Nanobody design against a Desulfonatronum reactive intermediate/imine deaminase

The target is a reactive intermediate/imine deaminase from Desulfonatronum, and the binder is a 120-residue nanobody (VHH).

Target sequence: MKHCIATPDAPKAIGPYSQAVRTGNLLFLSGQLPLDPQTMQFVPGGIAEQTRQVLTNARAVLKAAGSDLEQVVKATVLLKDMNDFAAMNGVYGEFFTSDHPARSTFQVAKLPLDALVEIELIAEIQE

Starting nanobody: QVKLQQSGGGLVQPGGSLRLSCAASESLSRFPIMGWYRQAPGNQRELVATILDDGDTYYADSVKGRFTISRDNAKNTVYLQMNNLEPGDTAVYYCNLLSMEGDRLSDEYWGQGTQVTVSS

Here is the predicted structure of the unmutated complex.
């Protein structure tokens, strides 16, 4: 049974999508952008600041669904420029410290609002 | 091509009021997030106010209670009503509209800037 997740602690869904959807014990998060959930504007700074905000937003969505970072099983990291990988990965490692999720990281042609990074996650919800 | 035309600025005495306008060349329904920024000489551009398509608003602490962001969908115009102006409000003000493409935020558009000067 499909359940849509929404929280004010992450950027509002702007458009025909949910912040996350749960089906059974799996949670599918929409790709997170480096928006401040209060202002709905990009956070200032470069790849490190943007990655931190993206993962902060993702964690807020996870928590709203009864999950957290340690229950993430897959991360997909979309970069504007693959040369930002090391800086992104440094911040990523602060959030995913052990038992790391499966991961794909690649450069895309364009991200919304010319973001430097977007991350989507798949997580479990433990009963 | 989206164009934003700003108007409404000028010189005002402390305590006075101004209303800034930002007219879009397209329907405001394309822009779920609208805002105003300002930049004083020698400073970084700072966010002043935001309004979402559902009516939710945000205001910087420095302007809360004095400034009001609003929109008129019939005129495709975003407004910033500025009351009880102070010399510290002197800046160039920019409107900023964020568009949707499909189901995702796509691009941002900036107005040309409007000078507001509050004489001491």
């Amino acid at each position: 049974m499909k359940h849509c997740i929404a929280t004010p602690d992450a950027p509002k869904a702007i458009g025909p999508y949910s912040q996350a959807v749960r089906t059974g014990n799996l949670l599918f998060l929409s790709g997170q952008l480096p928006l401040d959930p209060q202002t709905m504007q990009f956070v200032p700074g470069g790849i490190a600041e943007q990655t931190r905000q993206v993962l902060t937003n993702a964690r807020a969505v996870l928590k709203a669904a009864g999950s957290d970072l340690e229950q993430v099983v897959k991360a997909t990291v979309l970069l504007k420029d693959m040369n930002d990988f090391a800086a992104m990965n440094g911040v990523y490692g602060e959030f995913f410290t052990s038992d790391h999720p499966a991961r794909s990281t690649f450069q895309v042609a364009k991200l919304p609002l010319d973001a430097l990074v977007e991350i989507e996650l798949i997580a479990e919800i433990q009963e | 091509q989206v164009k934003l035309q700003q108007s409404g600025g000028g010189l005002v005495q402390p305590g006075g009021s101004l209303r800034l306008s930002c007219a879009a060349s397209e329907s405001l329904s394309r822009f779920p997030i609208m805002g105003w920024y300002r930049q004083a000489p020698g400073n970084q551009r700072e966010l002043v106010a935001t309004i979402l398509d559902d009516g939710d608003t945000y205001y910087a602490d420095s302007v809360k209670g004095r400034f009001t962001i609003s929109r008129d969908n019939a005129k495709n115009t975003v407004y910033l009503q500025m009351n009880n102006l102070e010399p510290g409000d002197t800046a160039v003000y920019y409107c900023n509209l964020l568009s949707m493409e499909g189901d995702r935020l796509s691009d941002e558009y900036w107005g040309q800037g409007t000078q507001v000067t509050v004489s001491s």

The site consists mostly of three target loop segments, K12 to P16, L35 to F42 and K110 to D114, along with E118 on a strand. The nanobody meets it with all three CDRs and some framework residues. Numbering is sequential along each chain and follows no antibody scheme.

All structures are predicted, and every effect on binding is judged from a model's assessment of the interface, with nothing measured. Each design adds one nanobody mutation to the reference, the best design up to that point.

L98R puts arginine in place of a CDR3 leucine that packs against target L113. The design scores far below the reference, here the starting nanobody. The model cannot place the mutant with confidence, so its contacts are unknown. A charged group is probably hard to accommodate beside the hydrophobic L113.

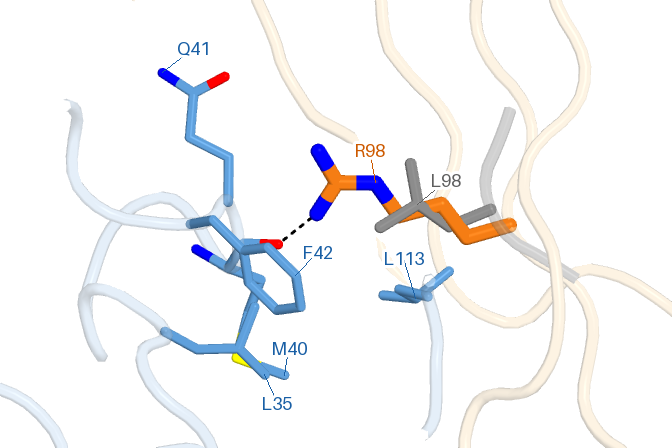
L98R, with the old side chain in gray, the new one in orange, and target residues including Q41, F42 and L113 in blue. These views use one predicted model apiece and draw its polar contacts as dashes; the text counts only contacts that most of the models share.

In CDR2, T50 hydrogen bonds to the backbone of target T39, and T50I changes it to isoleucine. Computed binding goes down sharply, and no reliable pose emerges. Isoleucine keeps the branched shape of threonine but is larger and has no hydroxyl, so it may both crowd the loop and leave a backbone group without a partner.

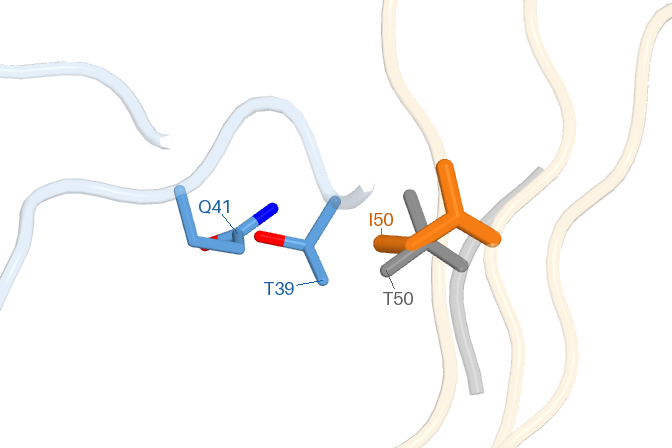
T50I with target T39 and Q41.

D107W replaces the CDR3 aspartate that forms a salt bridge with target K110. This mutation is expected to hurt. The tryptophan packs against K110, while nanobody P32 loses its contact with target I14. A ring lying along the lysine seems a poor substitute for an opposite charge, though the loss at P32 may also count.

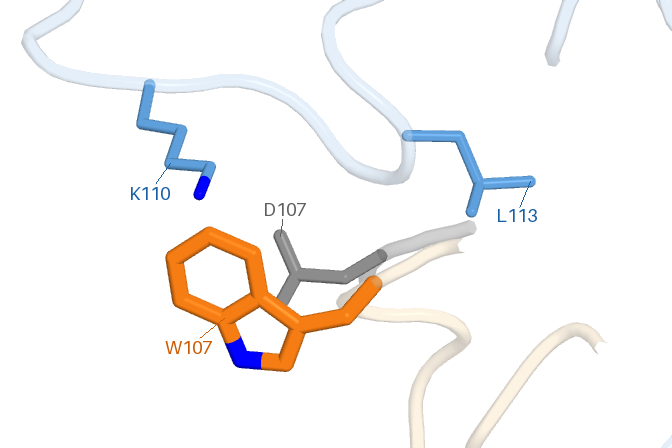
D107W beside target K110 and L113.

L98W exchanges the leucine resting on target L113 for the largest aromatic side chain. It ranks worse than the reference. The tryptophan keeps L113 and also reaches target L35 and Q41, so touching more of the target is not enough. The contacts do not explain the drop, although the double ring may fit awkwardly.

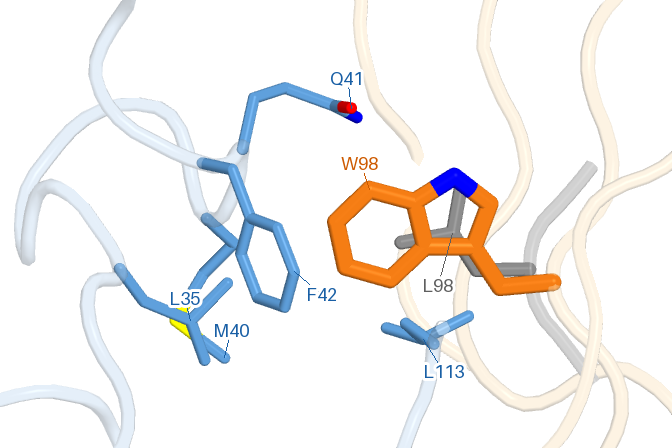
L98W among target L35, M40, Q41, F42 and L113.

P32K swaps a CDR1 proline, which packs on target I14, for lysine. The design scores below the reference. The lysine only grazes I14, and a flexible, charged side chain is probably a poorer match for isoleucine than a compact nonpolar ring. Removing proline may also loosen CDR1.

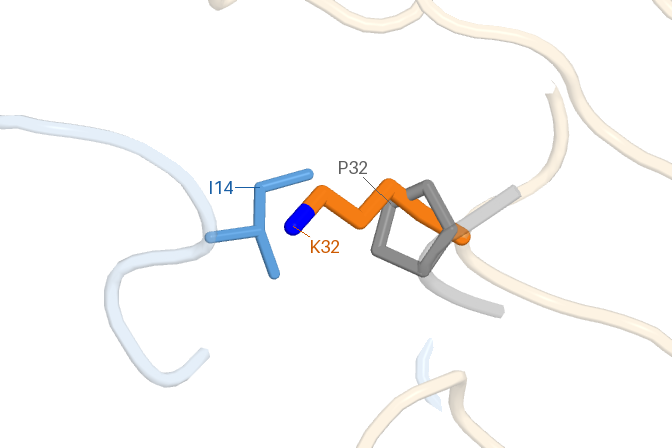
P32K next to target I14.

CDR3 residue L105 packs against both I14 and L113, linking two target loops. With L105W, computed binding falls a long way. The model settles on no trustworthy arrangement of the complex. A plausible reading is that the space between these hydrophobic residues suits leucine and cannot take an indole ring.

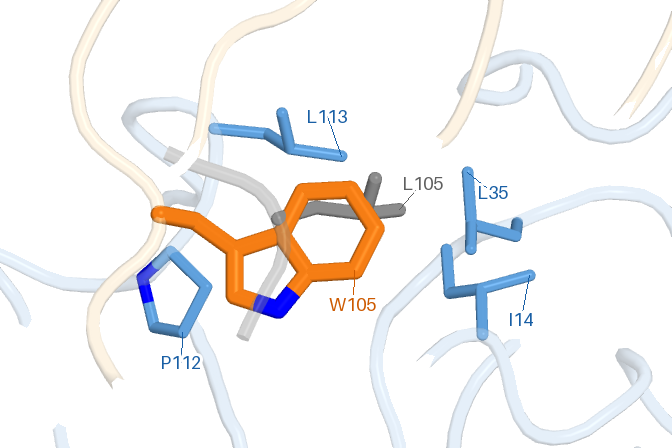
L105W with target I14, L35, P112 and L113.

L98V shortens the leucine that touches target L113 while keeping it nonpolar. The result ranks worse, and its pose is too uncertain for contacts to be read. Valine may be too short to reach across the interface, which suggests that hydrophobic character alone does not satisfy this position.

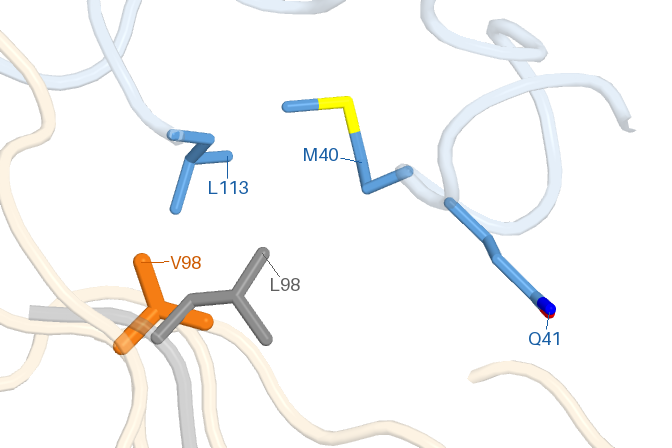
L98V near target M40, Q41 and L113.

Y58F removes the hydroxyl from a CDR2 tyrosine that packs on target T39. The design scores about level with the reference and is not carried forward. Phenylalanine packs on T39 as tyrosine does, so the ring appears to supply the contact, with little coming from the hydroxyl.

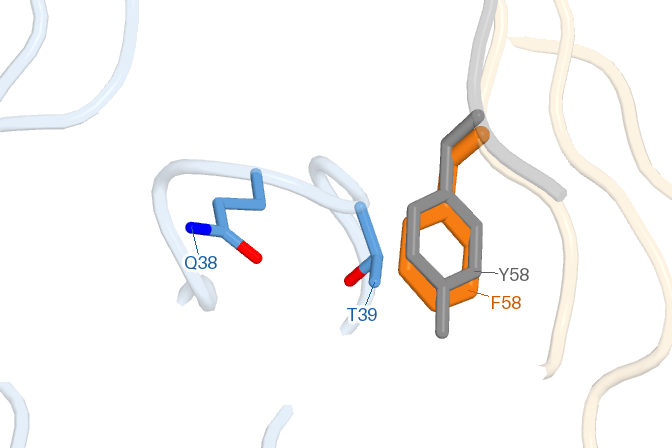
Y58F beside target Q38 and T39.

D54T puts a small neutral residue in place of one of the CDR2 aspartates that form salt bridges with target K12. It is expected to hurt binding. The prediction gives no dependable pose. Threonine cannot balance the lysine's charge, and the nearby nanobody D56 apparently does not make up for the loss.

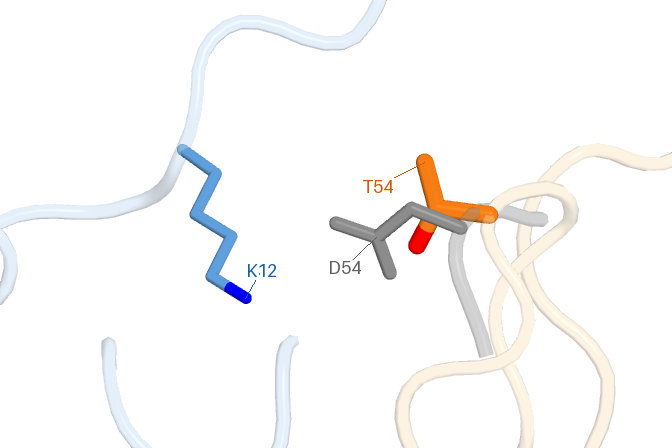
D54T with target K12.

E108R reverses the charge of a CDR3 glutamate that only brushes target L113. Computed binding goes up, and this design becomes the reference. The arginine lies just within reach of target Q41, F42 and L113, and nanobody D107 now sits close to the like-charged target D114. These contacts do not clearly explain the gain. Trading a negative charge for a positive one in the general vicinity of D114 may ease repulsion.

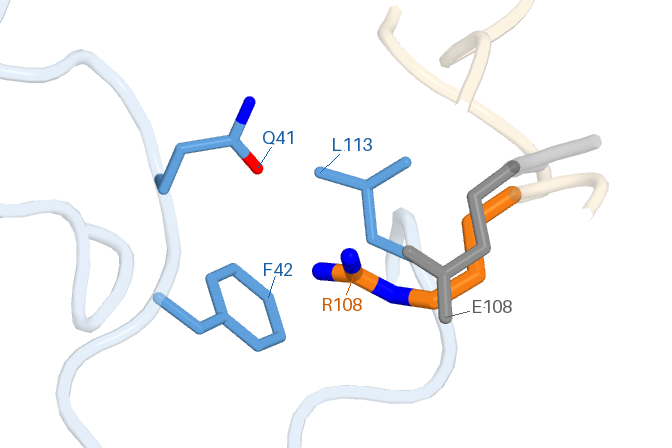
E108R with target Q41, F42 and L113.

D54H, made with R108 in place, substitutes histidine for the aspartate paired with target K12. It scores below the new reference. Histidine hydrogen bonds to K12, while nanobody P32 leaves target I14 and nanobody D107 moves away from target D114. Since neither threonine nor histidine matches aspartate here, the negative charge itself probably matters.

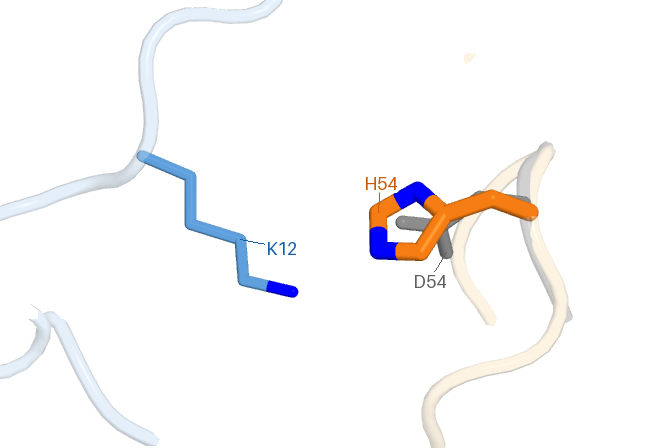
D54H next to target K12.

L105V trims the CDR3 leucine that lies against target I14 and L113. The design ranks far worse. Valine still touches both residues, so the contacts alone do not account for the size of the drop. With both a larger and a smaller side chain faring badly, the likely requirement is a close fit to leucine's length and shape.

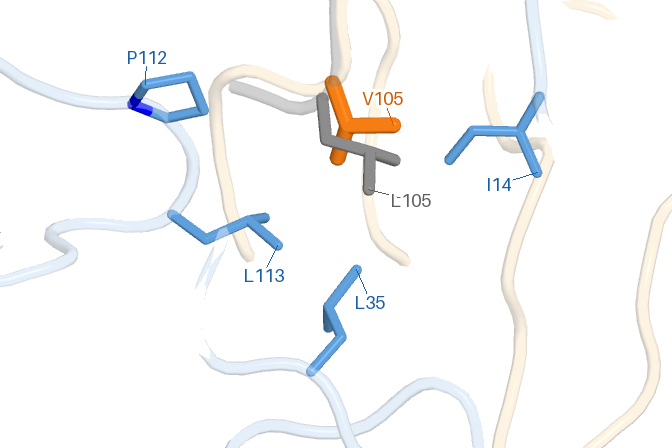
L105V among target I14, L35, P112 and L113.

R104 in CDR3 packs on target P112 and forms a salt bridge with target E118, and R104V replaces it with valine. Computed binding is essentially unchanged, so the reference keeps its arginine. Valine retains the P112 contact and gives up the salt bridge. That charge pair seems to add little, perhaps because water competes for both partners.

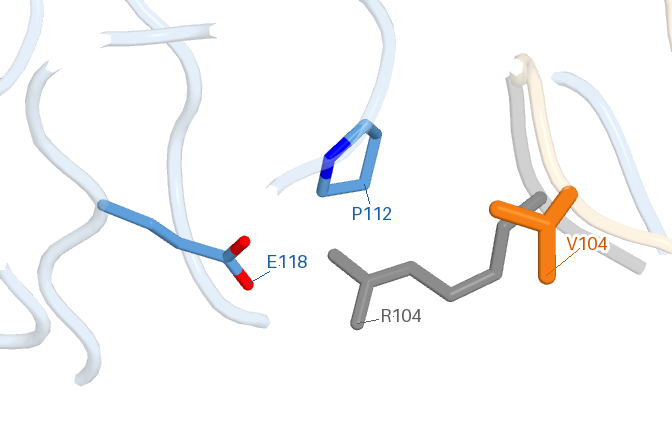
R104V with target P112 and E118.

D56W replaces the other CDR2 aspartate that pairs with target K12. The design ranks about the same as the reference and is set aside. Tryptophan packs on target Q38, T39 and M40 instead. Elsewhere, nanobody T50 gains a hydrogen bond to target Q41, and nanobody I33 loses contact with M40. The gains may offset the losses, or this salt bridge may simply matter less than the one from D54.

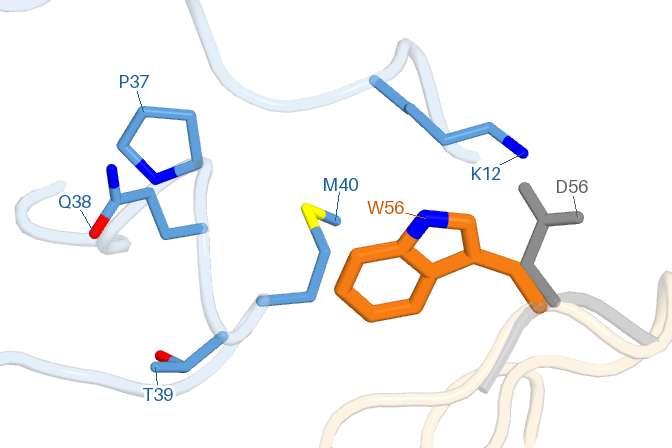
D56W with target K12 and the stretch from P37 to M40.

L98Y introduces tyrosine at the CDR3 position where leucine packs on target L113. The design scores far above the reference and takes its place, with R108 retained. Tyrosine packs on target Q41, F42 and L113, and hydrogen bonds to Q41 and the backbone of F42. Other nanobody residues gain hydrogen bonds too: T50 to target Q41, the S106 backbone to target K110, and R108 to the backbone of target L113.

A single ring tipped with a hydroxyl appears to suit both the nonpolar surface and the polar groups beyond it. Valine lacks that reach, arginine brings a charge, and tryptophan has a different shape and no hydroxyl. Those three were tested without R108, however, so the gain from tyrosine may depend partly on that arginine.

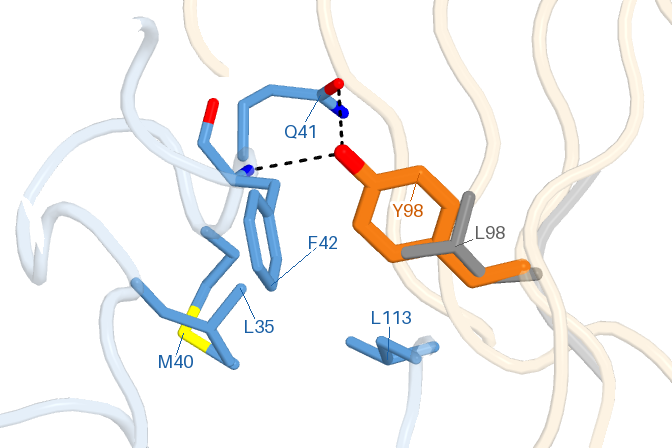
L98Y among target L35, M40, Q41, F42 and L113.

D56Y, added to the design carrying Y98 and R108, puts tyrosine in place of the aspartate that forms a salt bridge with target K12. It is expected to neither help nor hurt appreciably, and the reference stays. The tyrosine hydrogen bonds to the backbone of target Q38. Like tryptophan, it finds another partner, which suggests that position 56 can do without its charge.

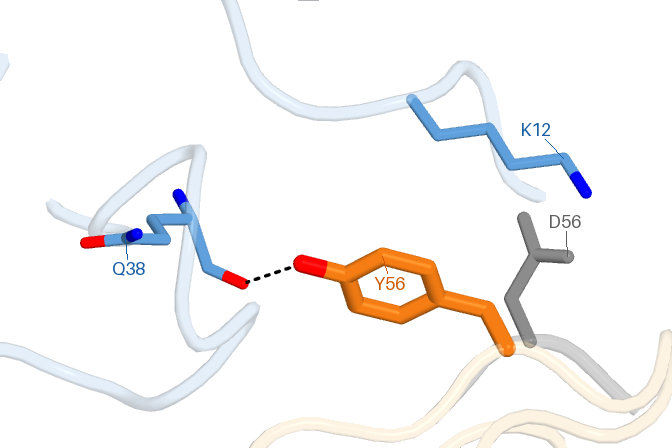
D56Y beside target K12 and Q38.

The best design overall carries L98Y and E108R. It ranks far better than the starting nanobody, and its interface is predicted with confidence.

Final nanobody: QVKLQQSGGGLVQPGGSLRLSCAASESLSRFPIMGWYRQAPGNQRELVATILDDGDTYYADSVKGRFTISRDNAKNTVYLQMNNLEPGDTAVYYCNLYSMEGDRLSDRYWGQGTQVTVSS

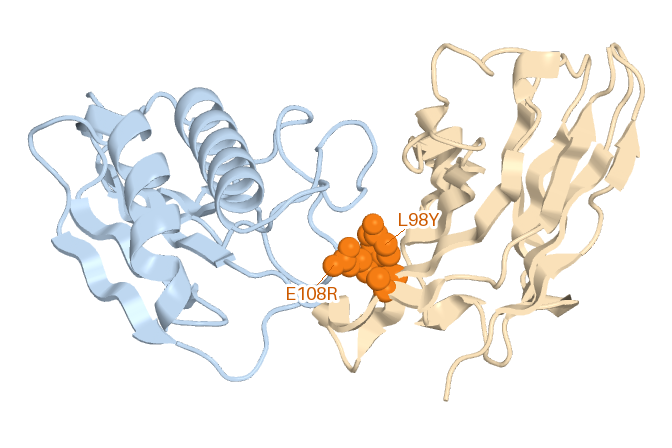
The final complex, with the target in pale blue, the nanobody in pale orange, and the side chains that differ from the start as orange spheres.

Against this target, the predictions favor a CDR3 that fits closely around target L113. Nanobody position 98 does best with tyrosine, which combines packing with hydrogen bonds to the target's Q41 and F42. Position 105 favors leucine, spanning target I14 and L113. Arginine is preferred over glutamate at 108, and in the final model it packs on target F42 and L113 and hydrogen bonds to the L113 backbone.

Around that center, the predictions favor a small hydroxyl-bearing residue at nanobody position 50 for the target's T39 backbone, proline at 32 against target I14, and aspartates at 54 and 107 facing target K12 and K110. There is more freedom at 56, 58 and 104, where the tested mutations leave computed binding about the same. The changes to avoid are arginine, valine or tryptophan at 98, a larger or smaller side chain at 105, isoleucine at 50, lysine at 32, and loss of the negative charge at 54 or 107.